Engineer: The target is a type 1 fimbrial protein from Salmonella enterica: MTRTVDLGNITQGAIKAAGQNASVANKPLVFNVTACPASTQSVGIKFDYTADSTHSQYLANTGTGAGVLLGITDDNDALLTTGSTVNAANLDTKAGTATVNAKVQAYRTAATDADITAGDIASTATVTVDMH

The starting minibinder is: SQTYTLLLMASADDGGRRAVPYEDEARGAHFLVFVSPDGLRFSAYAYRPDGKYLDLSPAQRERALRTALERLRAEQ

The predicted pose of the binder on its target:
């Protein structure tokens, strides 16, 4: 089962205008969990990924671009390192539903404009949905 | 518990490339093709279901491009 999140086109101007480690694009990553047993105490989403070799807070890029990396955050923009979990805030045991709100964001990682290479940014992660 | 593969993408250039993700169930792989608006320039990537990167031959890249263009036409 696969979910895709496409941040679209990020212009060179937007990247160059951003400070190092500033977010230059984001999209919501929402998980709607259903069929939660009535006894459920918590619902969580765990993210596992290969981190960038020098920036453990960002996912490794398999594409051709440089100077921009993707990260996964909670709804408060806090970056999640690999193996981190985001818990649902609105578990409804009567409906058997919960929503986990996260985001995918792109960040300028290049210290100088010379380290920015135009190209593709592509990353993968594994998501595990757990109910406790 | 259930697991998903997230495929995350962006085009960081001014060329207006579109990202076309698709699954090849026969090969058990997730494909991602970035295509220029005129269809003449592209990059193709493939991943195992667990997200591990797979290197593509030139012939595999050309096949991926053809599939991506078919997908784009079907969206219209």
């Amino acid at each position: 089962m696969t979910r895709t999140v496409d941040l679209g086109n990020i212009t060179q101007g937007a990247i160059k205008a951003a400070g190092q480690n500033a977010s230059v694009a984001n999209k919501p990553l929402v998980f709607n969990v259903t069929a939660c047993p009535a006894s459920t105490q918590s619902v969580g989403i765990k993210f596992d990924y290969t981190a960038d070799s020098t920036h453990s807070q960002y996912l490794a890029n398999t594409g051709t671009g440089a100077g921009v990396l993707l990260g996964i955050t909670d709804d408060n923009d806090a970056l999640l390192t690999t193996g981190s979990t985001v818990n649902a805030a609105n578990l409804d045991t009567k409906a058997g539903t919960a929503t986990v709100n996260a985001k995918v964001q792109a960040y300028r990682t290049a210290a100088t404009d010379a380290d920015i290479t135009a190209g593709d940014i592509a990353s993968t992660a594994t998501v595990t949905v757990d109910m406790h | 518990s259930q697991t998903y593969t997230l495929l995350l993408m962006a085009s960081a250039d001014d060329g207006g490339r579109r990202a076309v993700p698709y699954e090849d169930e026969a090969r058990g792989a997730h494909f991602l093709v970035f295509v220029s608006p005129d269809g003449l320039r592209f990059s193709a990537y493939a991943y195992r279901p667990d997200g591990k990167y797979l290197d593509l031959s030139p012939a595999q890249r050309e096949r991926a491009l053809r599939t991506a263009l078919e997908r784009l036409r079907a969206e219209q």

Where do they meet?

Analyst: The binder's first strand lies in a groove, pairing with target Met1 to Ile10 on one side and Gly119 to Val129 on the other. Its other strands cover target Thr62 and Asp120. Every structure and binding outcome here is computed, with nothing measured. Replacements name binder residues, and the partners they touch are the target's.

Engineer: Take Met9→Tyr + Asp13→Glu + Ala19→Pro. Met9 rests on target Thr4, Val5 and Asp6, while the other two only graze the target. Is predicted binding stronger or weaker?

Analyst: Stronger, so this becomes the baseline. Tyr9 keeps those contacts and adds Ala122, and Glu13 meets Ala118. The ring may help bridge the groove's edges, though no replacement is isolated.

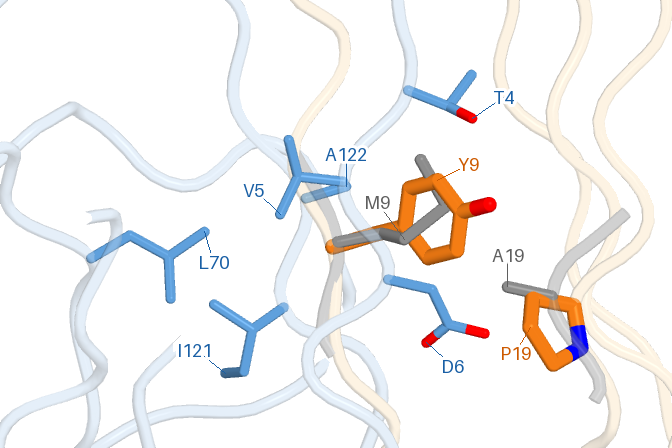
Met9→Tyr and Ala19→Pro near target Thr4, Asp6 and Ala122, with old side chains gray, new ones orange and target residues blue. Here and below, any dashes link polar atoms that lie close in one sampled model; some don't hold up in repeat predictions, and the text doesn't count them.

Engineer: Thr3→Tyr + Tyr9→Leu + Tyr45→His changes residues touching target Thr128, both groove edges, and Thr62 and Asp120, respectively. Is predicted binding enhanced?

Analyst: No, greatly diminished. Leu9 keeps most contacts, but Tyr3 hardly touches anything. His45 loses the hydrogen bonds to target Thr64 and Asp120, probably because it is too short.

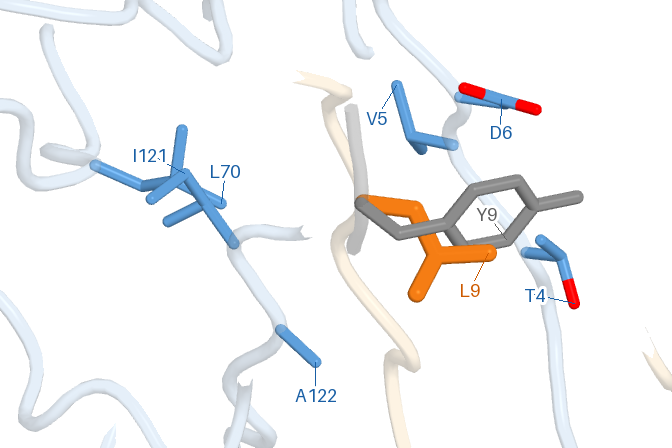
Tyr9→Leu beside target Thr4, Val5, Asp6 and Ala122.

Engineer: Leu6 contacts target Leu29, Phe31 and Phe47, and Leu8 contacts Val5, Ile72 and Val104. With Leu6→Phe + Leu8→Glu + Tyr9→Leu, would modelled binding suffer?

Analyst: Yes, severely, and no reliable complex emerges. Burying the charge of Glu8 among hydrophobic side chains is the likeliest cost.

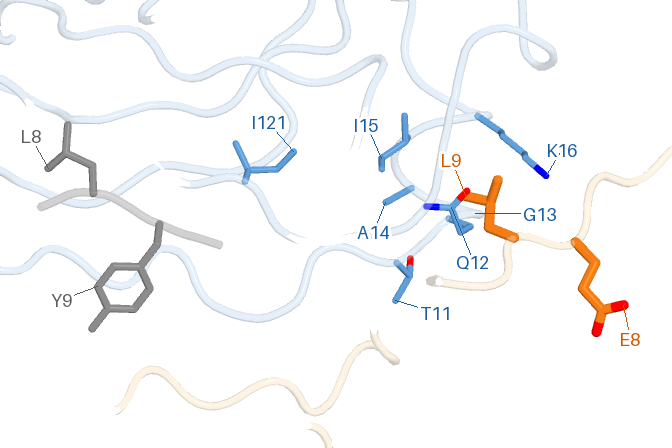
Tyr9→Leu and Leu8→Glu laid onto the baseline pose, with target Thr11 to Lys16 and Ile121.

Engineer: Consider Tyr9→His + Ser11→Gln + Phe34→Leu + Ser43→Asn. Ser11 pairs with target Gly8 and Ile10, while Phe34 and Ser43 meet Asp120. Is the prediction better, worse or the same?

Analyst: Much worse. Backbone pairing and the Asp120 contacts survive, but His9 no longer lies against target Thr4, Val5 and Asp6. That lost cover may contribute.

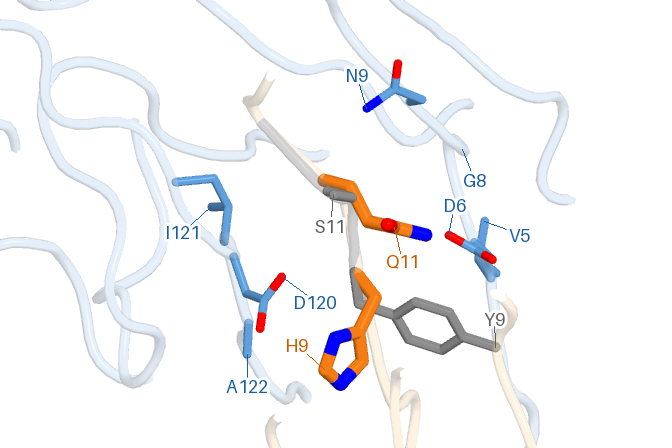
Tyr9→His and Ser11→Gln near target Asp6, Asn9 and Ala122.

Engineer: Would Leu32→Met + Phe34→Asn + Tyr45→Leu + Gly51→Tyr be a predicted step backward? Leu32 grazes target Ala122, Phe34 and Tyr45 flank Asp120, and Gly51's backbone bonds to Thr124.

Analyst: Yes, a large one, with no dependable pose. Removing both rings around Asp120, along with Tyr45's hydroxyl, plausibly undoes that patch.

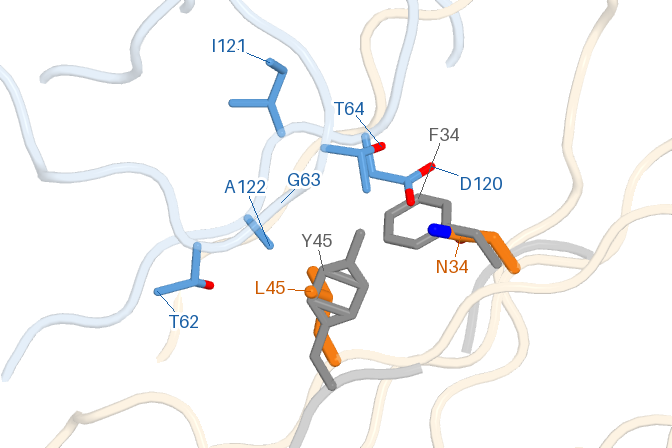
Tyr45→Leu and Phe34→Asn laid onto the baseline pose, near target Thr62, Thr64 and Asp120.

Engineer: In Gln2→Gly + Tyr9→Phe + Ala10→Val + Ala12→Leu, the old glutamine touches target Val129, and the alanines touch Ile10 and Ile121. Stronger or weaker in the model?

Analyst: Weaker. Val10 and Leu12 gain hydrophobic neighbours, including target Leu7 and Ile15, but Gly2 gives up packing on Val129, and Phe9 on Val5 and Ala122. Those losses may outweigh the gains, or the larger side chains may crowd the groove.

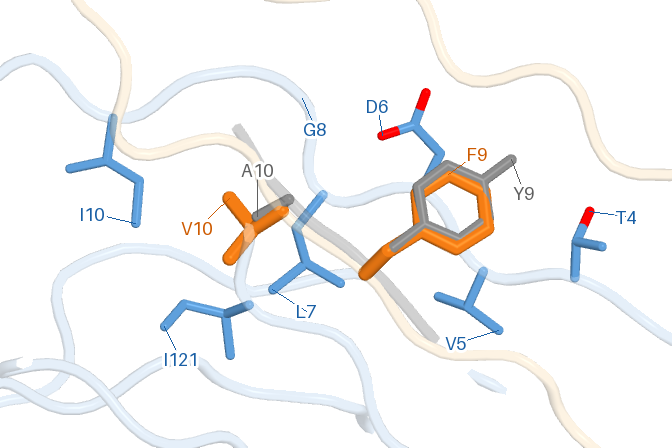
Tyr9→Phe and Ala10→Val near target Val5, Leu7, Ile10 and Ile121.

Engineer: Tyr4 rests on target Met1, Val127 and Val129, and Arg17 forms a salt bridge with Asp120. Does Tyr4→Leu + Ala10→Glu + Arg17→Tyr enhance predicted binding?

Analyst: No, it falls sharply, and the binder's placement is uncertain. The salt bridge cannot form, and Glu10 would put a charge against target Ile10. Either could be responsible.

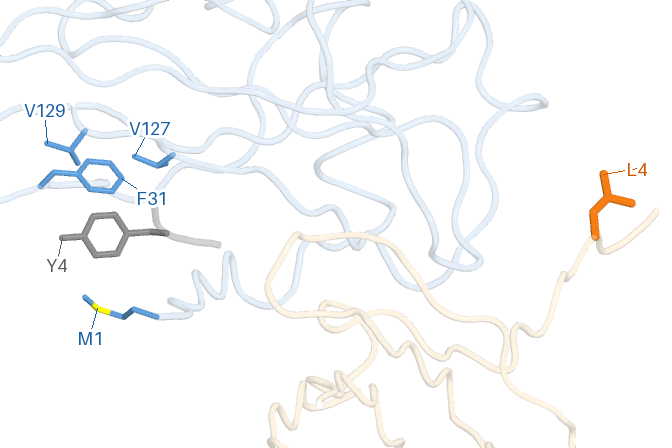
Tyr4→Leu laid onto the baseline pose, among target Met1, Phe31, Val127 and Val129.

Engineer: Leu6→Met + Leu7→Ala + Leu8→Lys + Tyr9→Gln covers the strand's middle, where Leu7 lies on target Thr4 between the two inward-facing leucines. Would computed binding suffer?

Analyst: Yes, badly, with no convincing complex. Lys8 would bring a charge into the hydrophobic groove, as Glu8 does, while Ala7 and Gln9 probably cover its rim less well.

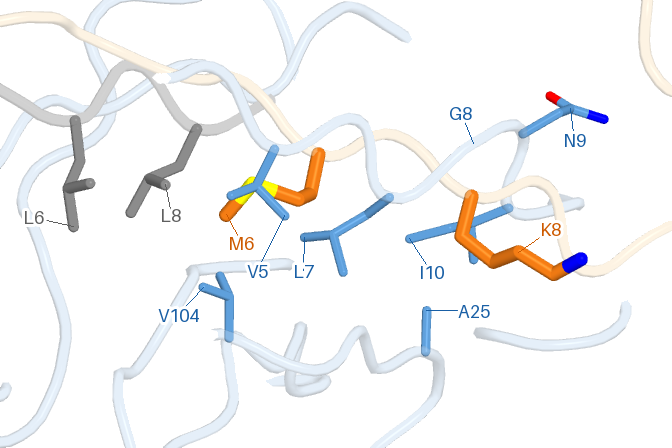
Leu8→Lys and Leu6→Met laid onto the baseline pose, with target Val5, Leu7 and Val104.

Engineer: What about Gln2→Thr + Leu7→Pro + Ala12→Lys + Glu13→Pro? The first three pair with the target's backbone, and Glu13 touches Ala118. Better, worse or the same as predicted for the baseline?

Analyst: Far worse, without a trustworthy pose. Proline lacks the amide hydrogen used in strand pairing, so Pro7 likely interrupts the bonds to target Arg3 and Val5.

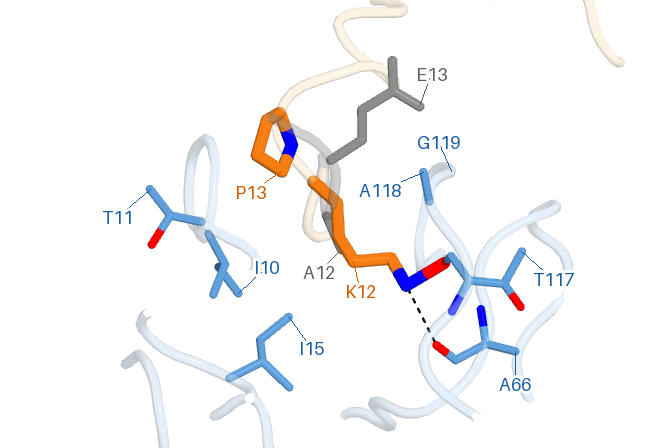
Ala12→Lys and Glu13→Pro near target Ile10, Ile15 and Ala118.

Engineer: Leu6 sits in the groove, Ala12 against target Ile121, and Tyr45 over Thr62 and Asp120. Is Leu6→Asn + Ala12→Met + Tyr45→Lys a step backward in the model?

Analyst: Yes, a big one, and no pose is reliable. Asn6 would bury a polar amide beside target Leu29 and Phe47, which seems costly, and Tyr45's ring is gone too.

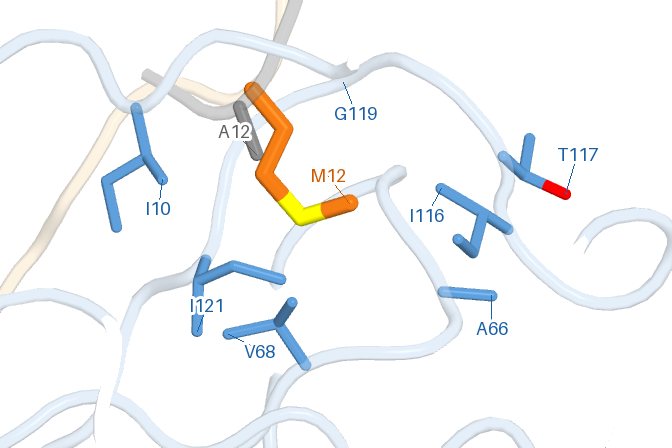
Ala12→Met near target Ile10, Val68 and Ile121.

Engineer: Thr3→Leu + Ala10→Ser + Asp14→Thr alters residues touching target Thr128, Ile10 and Gln12, in that order. Is the expected binding stronger or weaker?

Analyst: Much weaker. Leu3 shifts to target Thr126, and Ser10 trades packing for a hydrogen bond to Gly8. Thr14 and Ala12 both lose their bonds to Gln12, suggesting that this end of the strand loosens.

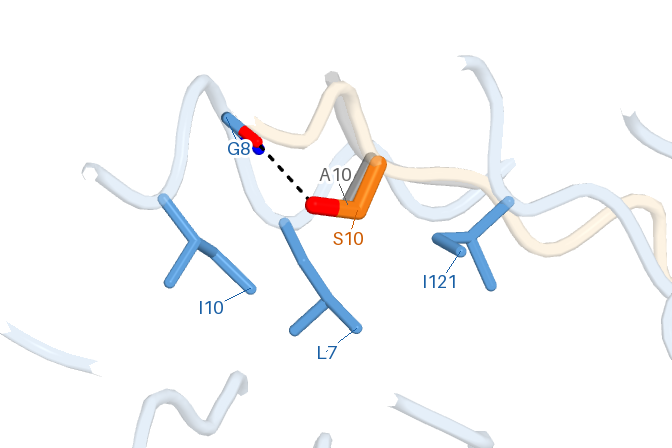
Ala10→Ser among target Leu7, Gly8, Ile10 and Ile121.

Engineer: Thr5 pairs with target Met1 and Arg3, Leu8 points into the groove, Leu32 grazes Ala122, and Tyr53 touches Thr62. Does Thr5→Asn + Leu8→Met + Leu32→Val + Tyr53→Leu enhance modelled binding?

Analyst: No, it is greatly diminished. Met8 reaches further, to target Leu59 and Ala125, but both Leu53 and Tyr45 ease off Thr62. That may matter, as may asparagine's lower preference for strands.

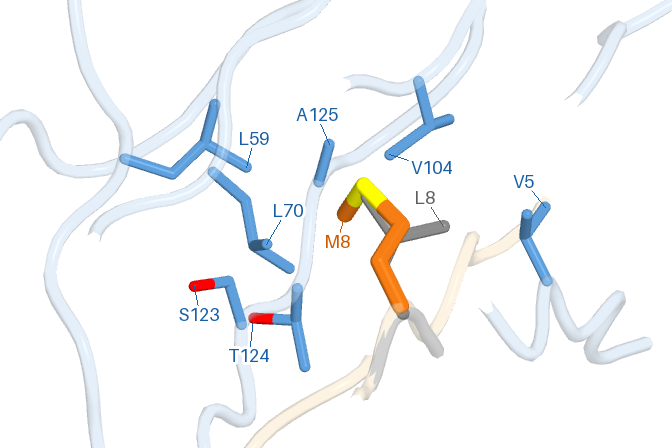
Leu8→Met among target Val5, Leu59, Val104 and Ala125.

Engineer: In Gln2→Arg + Tyr4→Leu + Glu13→Asp + Phe31→Tyr, the first two old residues share target Val129, Glu13 touches Ala118, and binder Phe31 has no steady contact. Would predicted binding suffer?

Analyst: No, it improves, making this the new baseline. Arg2 bonds to the backbone of target Thr34 and Ala35 and lies against Met131. Leu4 fits against Met1, Arg3 and Phe31, while Asp13 and Tyr31 contribute little contact. Arginine's reach and leucine's fit are plausible reasons, though neither is isolated. Leu4's presence here also suggests that Glu10 or Tyr17 explains the earlier loss.

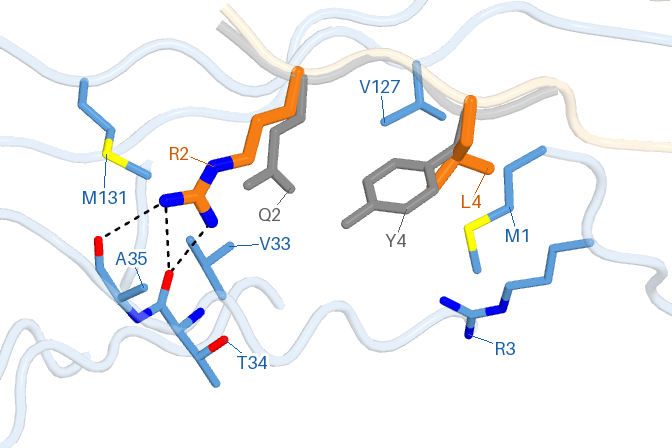
Tyr4→Leu and Gln2→Arg near target Met1, Arg3, Thr34, Ala35 and Met131.

Engineer: From there, take Leu4→Met + Asp14→Leu + Phe34→Ser, where Asp14 bonds to target Gln12 and Phe34 covers Asp120. Is the prediction better, worse or the same?

Analyst: Worse. Met4 and Leu6 lose target Phe31, and Leu14 leaves Gln12. Ser34 bonds to Asp120, and Tyr9 swings there from Thr4 and Asp6. The new bonds apparently don't repay the losses.

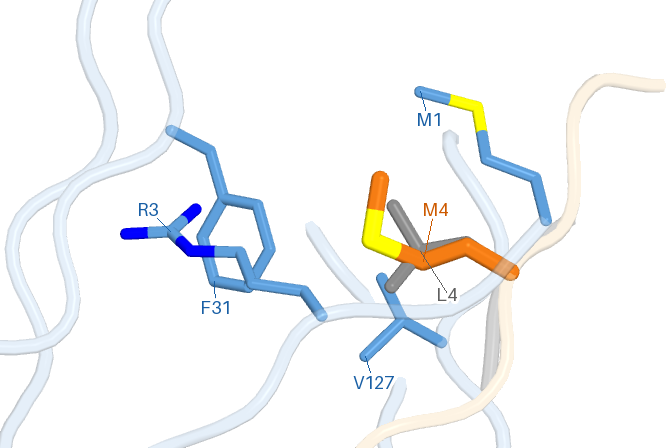
Leu4→Met among target Met1, Arg3, Phe31 and Val127.

Engineer: Would Ser1→Ala + Thr5→Ser + Asp13→Gln + Phe34→Asn set the prediction back? Ser1 and Asp13 only brush the target, Thr5 pairs through its backbone, and Phe34 rests on Asp120.

Analyst: Yes, a long way, leaving no credible pose. The old contacts explain little, although losing Phe34's ring and Thr5's strand-favoring branch could matter.

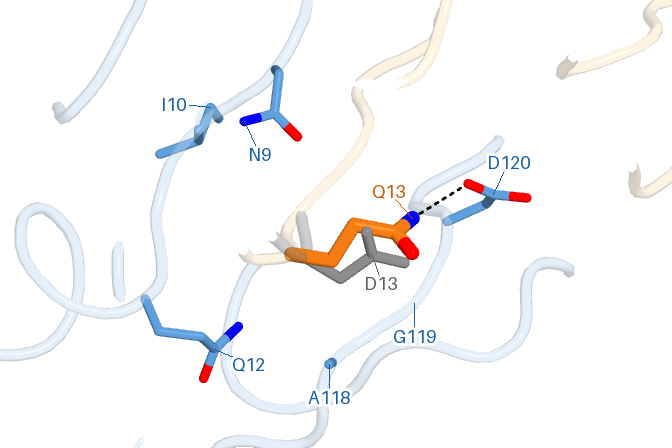
Asp13→Gln near target Asn9, Gln12 and Ala118.

Engineer: Arg2→Gln + Leu4→His + Leu7→Tyr + Ala10→Gln involves residues touching target Thr34, Phe31, Thr4 and Ile10, respectively. Stronger or weaker, as computed?

Analyst: Far weaker. Tyr7 adds target Thr2 and Thr124, but Gln2 keeps only backbone pairing and His4 loses Arg3 and Phe31. Ala12 also leaves Gln12 and Ile121, perhaps displaced by Gln10. Both ends of the strand seem to lose grip.

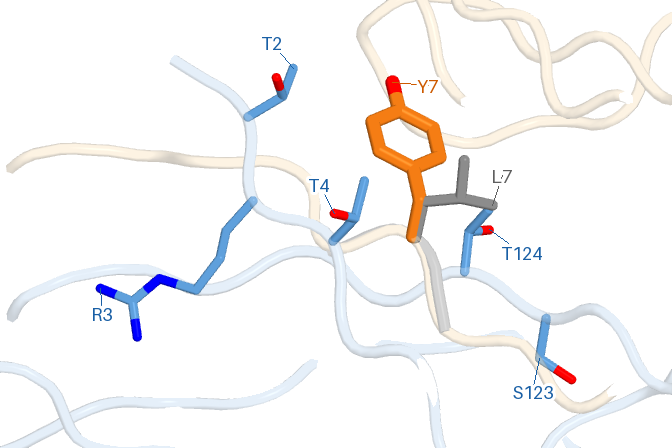
Leu7→Tyr near target Thr2, Thr4 and Thr124.

Engineer: Is predicted binding enhanced by Leu7→Ile + Ala12→Arg + Phe34→Leu + Gly51→Ala? These positions meet target Thr4, Ile121, Asp120 and Thr124.

Analyst: No, it drops steeply, and the model cannot place the binder with confidence. Arg12 is a suspect, being large and charged in a hydrophobic corner where every longer side chain accompanies a loss.

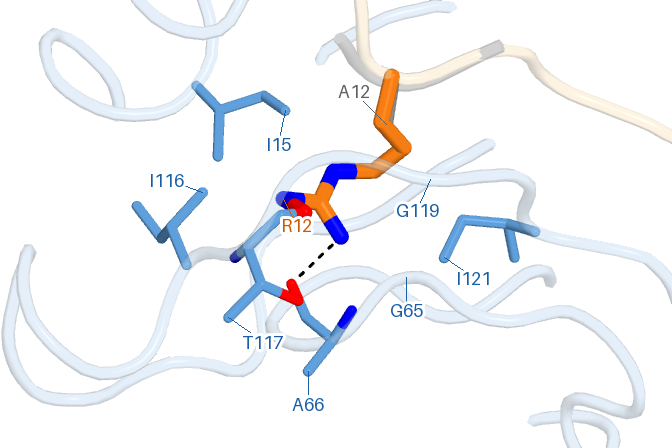
Ala12→Arg near target Ile15, Ala66 and Ile121.

Engineer: Thr3 touches target Thr128, Leu6 and Leu8 fill the groove, and Glu23 skims Thr2. With Thr3→Arg + Leu6→Phe + Leu8→Ile + Glu23→Trp, would modelled binding suffer?

Analyst: No, it holds about steady, and the baseline stays. Phe6 and Ile8 keep the groove hydrophobic, and Trp23's backbone bonds to target Thr2. But Arg3 of the binder approaches the like-charged target Lys46, and Arg2 loses its hydrogen bonds. The effects may cancel.

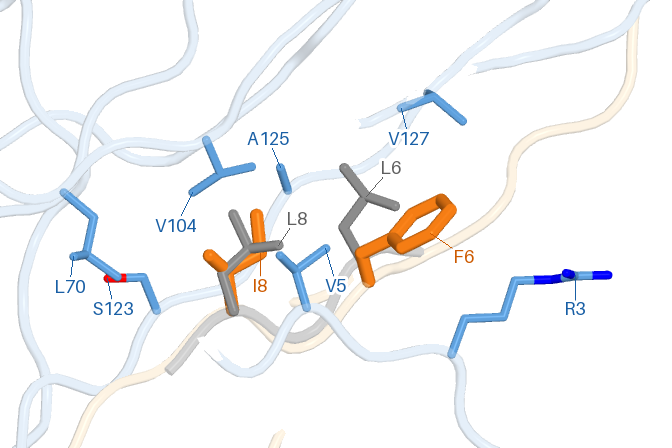
Leu6→Phe and Leu8→Ile near target Val5, Leu70, Val104 and Val127.

Engineer: Leu7 meets target Thr4, Leu8 meets Val5 and Val104, Phe34 meets Asp120, and Tyr53 meets Thr62. Is Leu7→Met + Leu8→Phe + Phe34→Gln + Tyr53→Trp predicted better, worse or the same?

Analyst: Much worse. Phe8 touches more of the groove, including target Leu59 and Leu70, yet Leu6 loses Phe47 and Met7 leaves Thr4. The ring may overfill its pocket, though Gln34 could also contribute.

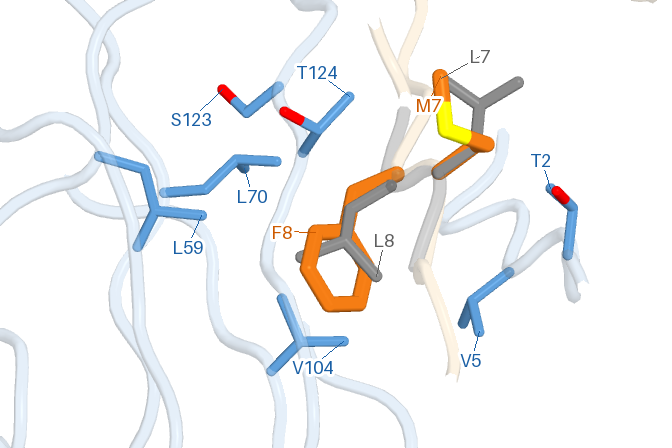
Leu8→Phe and Leu7→Met near target Thr2, Val5, Leu59 and Val104.

Engineer: Which design comes out best overall?

Analyst: The one carrying Gln2→Arg + Tyr4→Leu + Met9→Tyr + Ala19→Pro + Phe31→Tyr, with Asp13 restored. It is predicted to bind far better than the start, with a confidently modelled interface: SRTLTLLLYASADDGGRRPVPYEDEARGAHYLVFVSPDGLRFSAYAYRPDGKYLDLSPAQRERALRTALERLRAEQ

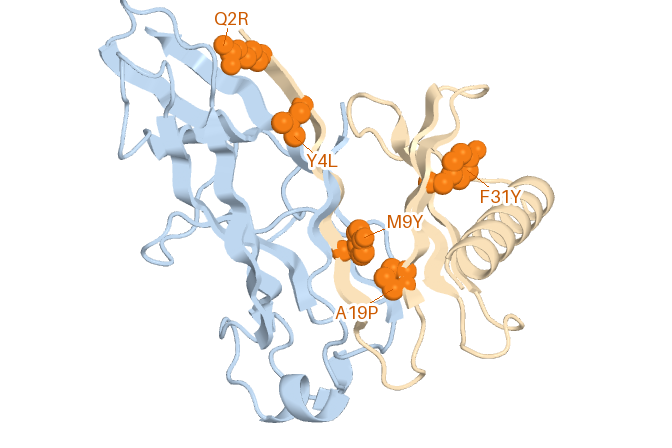
The final complex, with the target pale blue, the binder pale orange and side chains that differ from the start as orange spheres.

Engineer: So what does this target want from a binder?

Analyst: The predictions favor an unbroken strand from binder positions 2 to 12, paired along both groove edges. Inward-facing positions 4, 6 and 8 suit hydrophobic side chains: leucine serves at each, and Phe6 with Ile8 is tolerated. Positions 10 and 12 do best as alanine. Arg2 reaches the backbone of target Thr34 and Ala35, Leu7 and Tyr9 cover the rim, and Asp14 holds target Gln12.

Outside the groove, they favor keeping binder Arg17, Phe34, Ser43 and Tyr45 around target Asp120, and Tyr45, Tyr47 and Tyr53 over target Thr62. They disfavor charged or polar side chains in the groove, proline within the strand, extra bulk at 10 and 12, and removing the rings at 34 and 45. Added contacts alone don't ensure better predicted binding, and because every mutant combines replacements, each single-position preference remains an inference.